# Mutating a minibinder against a bacterial phosphoesterase

Target phosphoesterase: MKIAIISDIHDHVWNLKKALERPELQATDAMICCGDLCAPFIIKLLGQAYINPIHIVLGNNDGDVASIIKVAQQFSNIHIHGEYFRGDFGGKSIAANHYPEKARTLAENGGYDVVCYGHNHTLADDEKVGDTLLINPGAIMGYHGGELRDLPATFLILDIKTLAVETITL

Starting binder: GETERRDQLILRRLKEDFFRTLEALGDSLVDEDPEEMIGYLRANWDRQYRDHLSPAGKELYDRILKDFRVIFIRERRARR

Computed backbone of the complex, before any changes:
Amino acid sequence: MKIAIISDIHDHVWNLKKALERPELQATDAMICCGDLCAPFIIKLLGQAYINPIHIVLGNNDGDVASIIKVAQQFSNIHIHGEYFRGDFGGKSIAANHYPEKARTLAENGGYDVVCYGHNHTLADDEKVGDTLLINPGAIMGYHGGELRDLPATFLILDIKTLAVETITL
Amino acid sequence: GETERRDQLILRRLKEDFFRTLEALGDSLVDEDPEEMIGYLRANWDRQYRDHLSPAGKELYDRILKDFRVIFIRERRARR
Repeated sequence: MKIAIISDIHDHVWNLKKALERPELQATDAMICCGDLCAPFIIKLLGQAYINPIHIVLGNNDGDVASIIKVAQQFSNIHIHGEYFRGDFGGKSIAANHYPEKARTLAENGGYDVVCYGHNHTLADDEKVGDTLLINPGAIMGYHGGELRDLPATFLILDIKTLAVETITL
Repeated sequence: GETERRDQLILRRLKEDFFRTLEALGDSLVDEDPEEMIGYLRANWDRQYRDHLSPAGKELYDRILKDFRVIFIRERRARR
């Protein structure tokens, strides 16, 4: 079982489409999105391109929550979880929260095999807190506005059996 | 100067994002309310681009966004 982990799309439609076209992503059994979509039309792009379950937590820039939820209702495989998600995948417990500080607290408290987060657009593919992987897929948009800098546009593939993490650069 | 060069780099990226977004949306343009879609895109571009521009750069940004709205509506109409 493999899980695709994405975050911080920020309406970057062409990088999102590049990610969704990747064989590595399409071969996964579920997707976790760690927030900052940001527009409801991003939900349509996700639902039209991916058939397996998509679990979404909301970020600080997902402002029109009502419309995001309404559009998500058009797709039986898309689940909006507010700010916190926990799921069991092949006997592994995975949590997601958009915010680095909250994600670190979840990992420090224990009880998860993996905690995923986003927000800072910074790839983190190998940090462990105790026995918990604490990972950030980076940003689909591949940009950091505060630093006025292009970053690699990335997402992660997680192997549930091994907890191995593969980084895909777009 | 340095401030003007930085503004020009940011505004060039904004223009690239706009035209690549139009291309990527393609036929999906007809499915969207242009005012709603431009509103969402602008909110993101304000944070990623406008907030980092000088006052003069912000004035240019605002004019460019008016042009984007016209182009967006025209491209949507052409695809109907």

All structures were computer models, and effects on binding were predicted from them rather than measured.

## Design 1: R to N at position 20, E to R at position 32

In the starting binder, R20 in helix 1 lay against target W14, and E32 in the following loop formed a salt bridge with target K44. The predicted effect was strongly negative, so the starting design was kept. No reliable bound arrangement emerged. Arginine may have repelled K44, but the two mutations could not be judged separately.

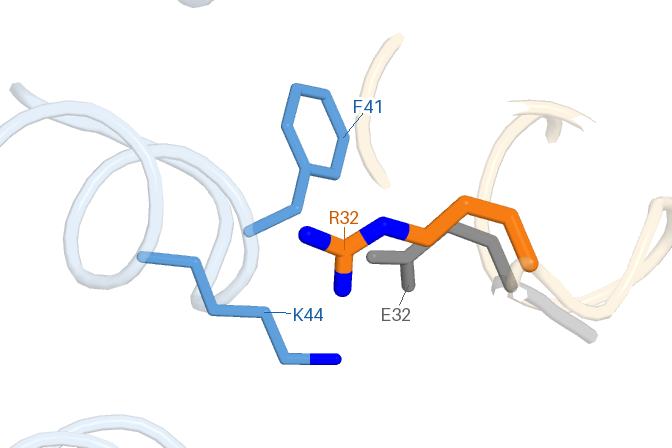
E to R at position 32, overlaid on the earlier pose, with the old side chain gray, the new one orange and target F41 and K44 blue. Each close-up shows one of several predicted models, with close polar atoms joined by dashes; the text goes by what most predictions agree on, which may be fewer bonds.

## Design 2: Q to H at position 48

Binder Q48, in helix 2, touched target M141 and hydrogen-bonded to the backbone of G145. Predicted stability was essentially unchanged, and the mutation was not kept. Histidine retained M141 and both touched and hydrogen-bonded to target H10, so one polar contact may have replaced another.

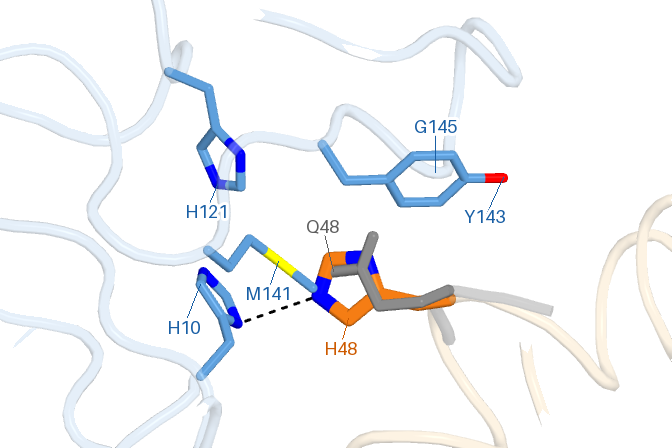
Q to H at position 48, with target H10, M141, Y143 and G145.

## Design 3: R to S at position 13, L to F at position 25

In helix 1, R13 rested on target Y143 and formed a salt bridge with D150, while binder L25 touched target V13. Together, the mutations were predicted to destabilize the complex and were dropped. F25 reached target V13, F41 and L45, but S13 had no lasting partner, and contacts along helix 2 shifted. Losing the arginine may have outweighed the added hydrophobic contact.

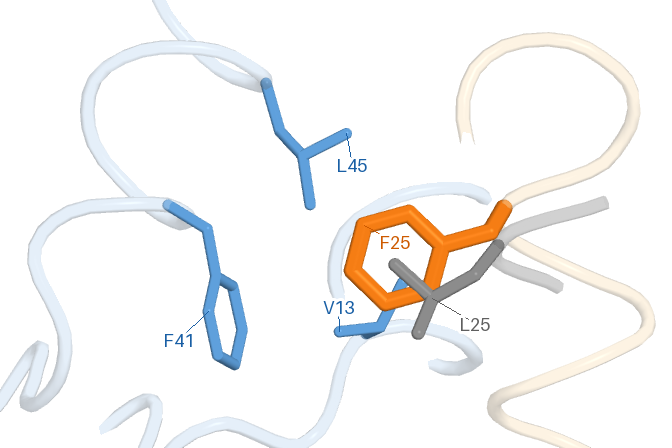
L to F at position 25, with target V13, F41 and L45.

## Design 4: A to G at position 24

A24, in helix 1, touched target V13 and W14, and its backbone hydrogen-bonded to target K17. The predicted effect was positive, making this the best design so far. Glycine kept only the backbone bond, and binder Q48 lost its bond to target G145. These losses did not explain the improvement.

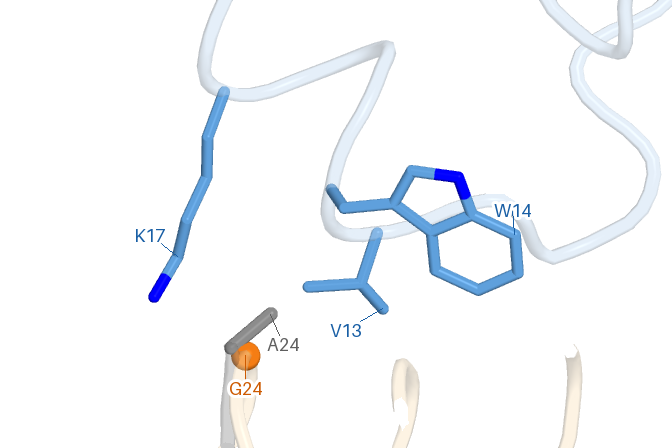
A to G at position 24, with target V13, W14 and K17.

## Design 5: R to I at position 13

In the G24 binder, R13 contacted target Y143 and D150 and also hydrogen-bonded to the backbone of M141. Isoleucine was predicted to destabilize the complex greatly, so arginine stayed. The mutant could not be placed on the target with confidence. A short, branched hydrocarbon presumably lacked the reach and charge that these contacts required.

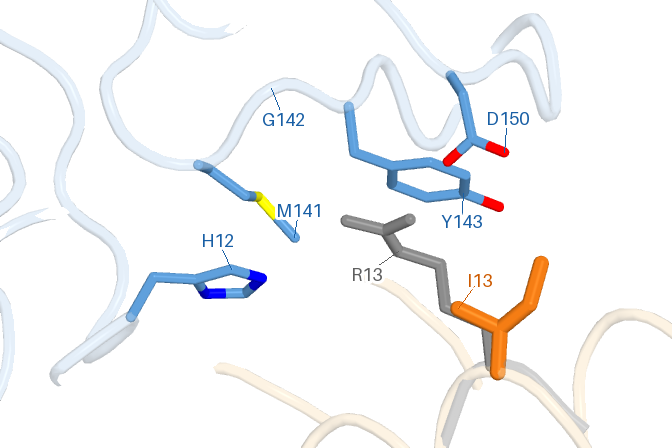
R to I at position 13, overlaid on the earlier pose, with target M141, Y143 and D150.

## Design 6: Q to I at position 48

In the best design so far, Q48 touched only target M141. The mutation had a negative predicted effect and was set aside. Isoleucine merely grazed target H10, M141, Y143 and G145, and binder D17 lost contact with target W14. The branched side chain seemed to fit loosely in these surroundings.

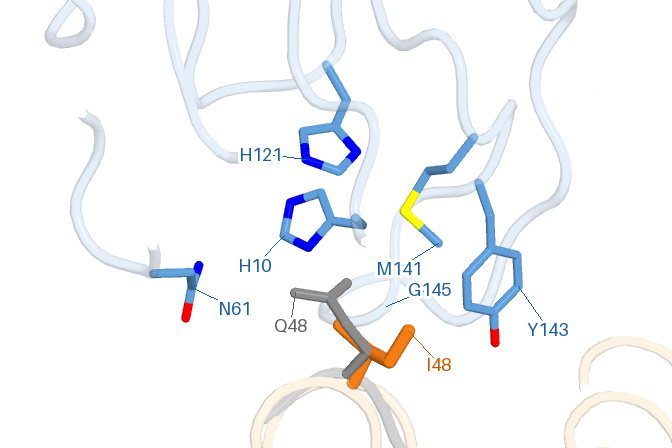
Q to I at position 48, with target H10, M141, Y143 and G145.

## Design 7: R to M at position 20

Binder R20 lay against the aromatic ring of target W14. Predictions had methionine destabilizing the complex, and it was not retained. M20 touched target H12 and W14, while binder E23 replaced D17 as another partner of W14. Arginine's positive charge may have suited the electron-rich ring better than a neutral side chain did.

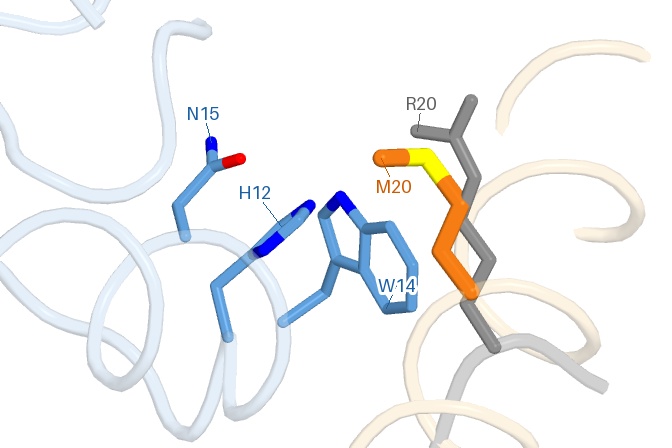
R to M at position 20, with target H12, W14 and N15.

## Design 8: I to L at position 73

Binder I73, in helix 3, had no lasting contact with the target. The predicted effect was strongly positive, and L73 joined G24 in the best design so far.

Leucine also stayed off the interface, but the binder's loop gained contacts: S28 hydrogen-bonded to target K17, and L29 settled against target F41 and K44. Leucine generally suits helices better than isoleucine, and it may have adjusted the binder's internal packing enough to reposition the loop.

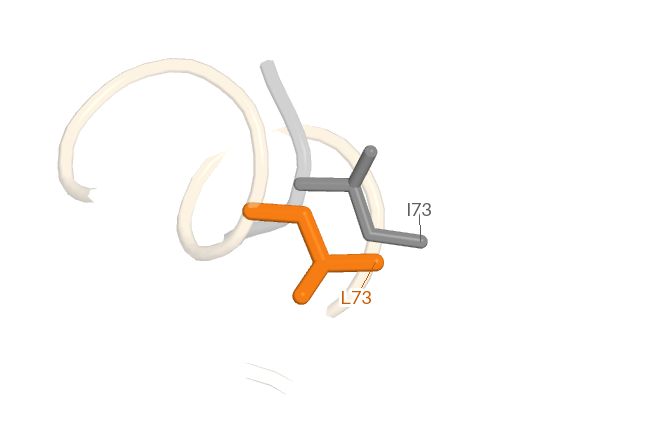
I to L at position 73, with no target residue near enough to draw.

## Design 9: Q to I at position 48

With L73 in place, binder Q48 touched target M141 and hydrogen-bonded to H10. Isoleucine was again predicted to destabilize the complex, and glutamine stayed. I48 only brushed target H10, M141 and Y143. Binder Y40 gained contact with target F41, while binder D17 again lost target W14. A hydrogen bond had apparently been given up without snug packing in return.

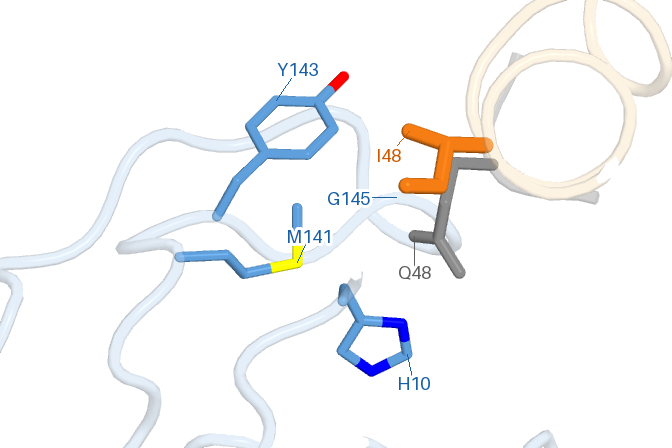
Q to I at position 48, with target H10, M141, Y143 and G145.

## Design 10: Q to A at position 8

Q8, in helix 1, had no regular partner on the target. The predicted effect was neutral, and the mutation was not adopted. Alanine found no partner either, suggesting that this side chain contributed little.

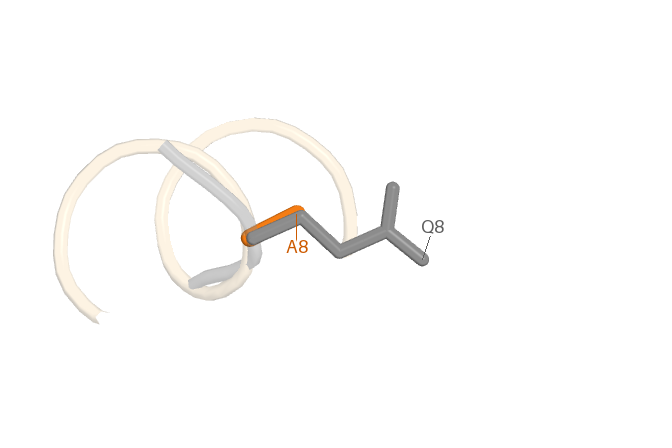
Q to A at position 8, with no target residue in drawing range.

## Design 11: S to D at position 28

S28, in the binder's loop, hydrogen-bonded to target K17. The complex was predicted to be about as stable as before, so serine stayed. Aspartate formed a salt bridge with K17 and touched target L45, and binder R13 gained a bond to the backbone of target M141. The cost of stripping water from a charged group may have offset these gains.

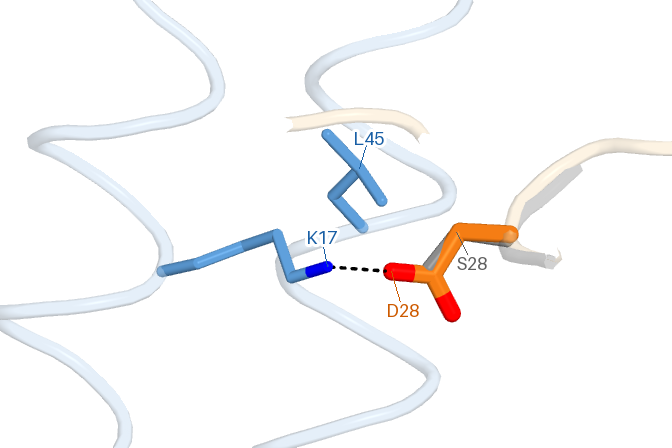
S to D at position 28, with target K17 and L45.

## Design 12: Y to M at position 40, R to H at position 47

In helix 2, Y40 lay against target A39, P40 and D64 and hydrogen-bonded to D64. Binder R47 touched target N61, bonding to its side chain and backbone. A large negative predicted effect ruled the pair out.

M40 touched only P40, and H47 touched N61 without hydrogen bonds. Binder N44 gained contact with target C38, but binder L25, S28 and L29 each lost a partner. The missing hydrogen bonds were a likely cause, although neither mutation was tested alone.

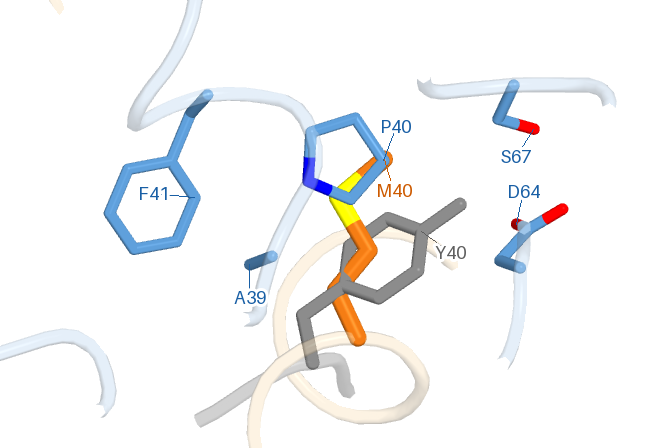
Y to M at position 40, with target A39, P40 and D64.

## Design 13: L to V at position 22

L22, in helix 1, made no persistent target contact. Valine left predicted stability about the same and was not carried forward. It too stayed off the target, and a new hydrogen bond from the backbone of binder L25 to target K17 brought no evident benefit.

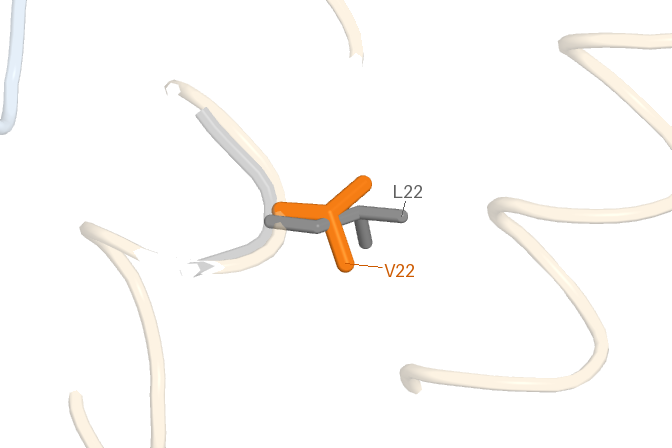
L to V at position 22, with no target residue close enough to show.

## Design 14: M to Y at position 37

M37, in helix 2, rested against target F41. Tyrosine was predicted to destabilize the complex severely and was discarded. It still touched F41, but binder L29 lost that residue, and binder S28 lost its bond to target K17. The rigid ring may have crowded the loop where flexible methionine had left room.

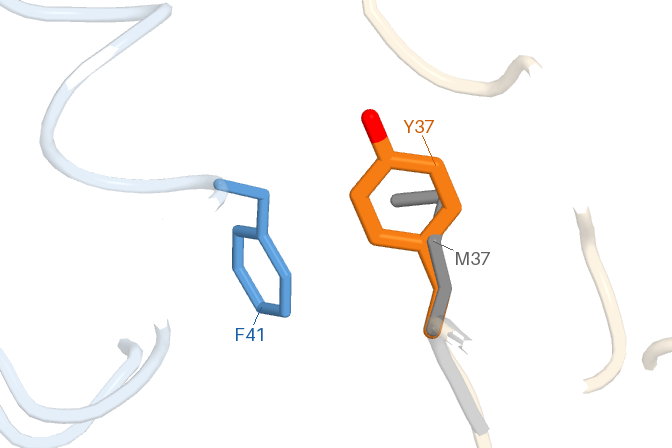
M to Y at position 37, with target F41.

## Design 15: Q to I at position 48, Y to H at position 49

Binder Q48 hydrogen-bonded to target H10 and touched M141, while its helix 2 neighbor Y49 lay against target Y143. The pair was predicted to stabilize the complex and became part of the best design so far.

I48 now sat against M141 and Y143, while H49 only skimmed Y143. Design 9 differed solely in having Y49, so histidine made the difference when isoleucine was present. The smaller ring may have let I48 reach Y143. H49 was never tested with Q48.

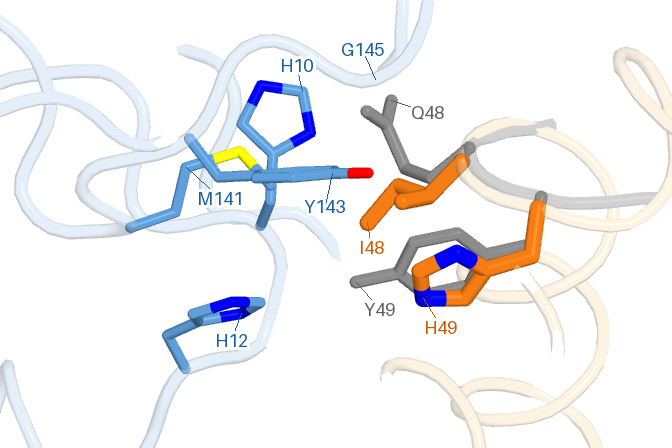
Q to I at position 48 and Y to H at position 49, with target H10, M141 and Y143.

## Design 16: I to T at position 48

Binder I48 contacted both target M141 and Y143. For threonine, the predicted effect was strongly negative, and isoleucine stayed. T48 kept only M141, probably being too small and polar to cover the patch. Binder L9 reached target L148, and binder R13 bonded to the backbones of target E147 and R149, but these gains did not compensate.

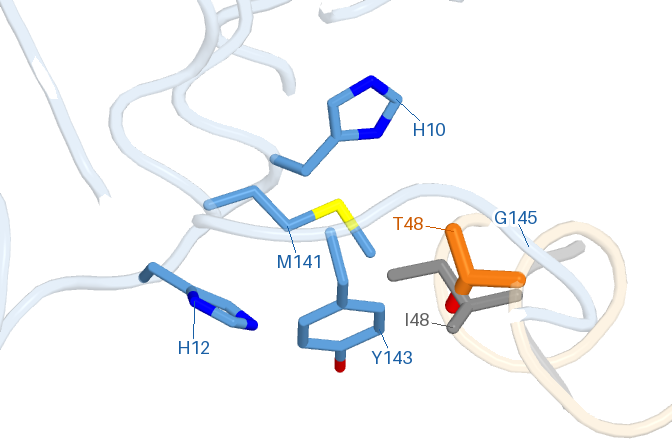
I to T at position 48, with target H10, M141 and Y143.

## Design 17: R to A at position 13

Binder R13 still lay on target Y143 and paired with D150. Shortening it to alanine was predicted to destabilize the complex, so the mutation was dropped. A13 had no lasting target contact, supporting the inference that reach and charge mattered here.

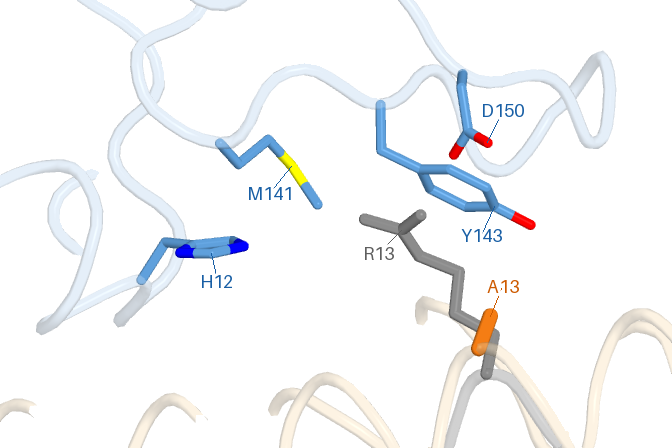
R to A at position 13, with target M141, Y143 and D150.

## The final design

Design 15 was the best overall, carrying G24, I48, H49 and L73. Its interface was modelled with confidence, and the predicted effect relative to the start was strongly positive.

Final binder: GETERRDQLILRRLKEDFFRTLEGLGDSLVDEDPEEMIGYLRANWDRIHRDHLSPAGKELYDRILKDFRVIFLRERRARR

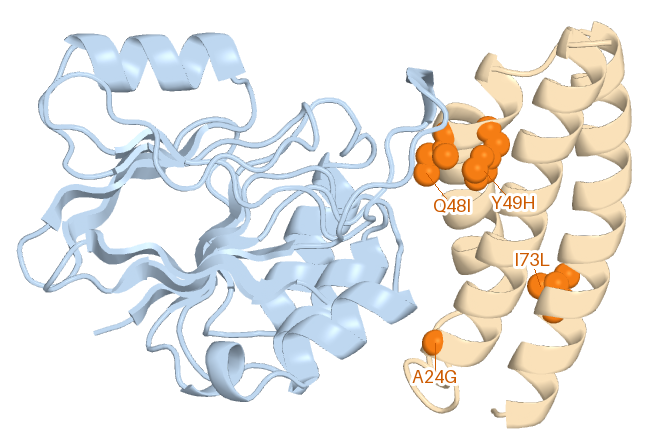
The final complex, with the target pale blue, the binder pale orange and the mutated side chains as orange spheres.

## What the predictions favored for this target

In binder helix 1, the predictions favored long, positive side chains: R13 against target Y143 and D150, and R20 against target W14. Glycine was preferred to alanine at position 24. In the loop, polar S28 met target K17, hydrophobic L29 covered target F41, K44 and L45, and acidic E32 paired with K44.

In helix 2, flexible M37 suited target F41, while Y40 and R47 supplied hydrogen bonds to target D64 and N61. Hydrophobic I48 suited target M141 and Y143 when its neighbor was histidine rather than tyrosine. Away from the interface, leucine was strongly preferred to isoleucine at position 73.

The predictions argued against replacing R13 or R20, and against tyrosine at 37 or threonine at 48. Reversing the charge at 32 and removing the hydrogen bonds at 40 and 47 also looked unfavorable, though only paired mutations tested them. Extra contacts alone did not reliably improve predicted binding.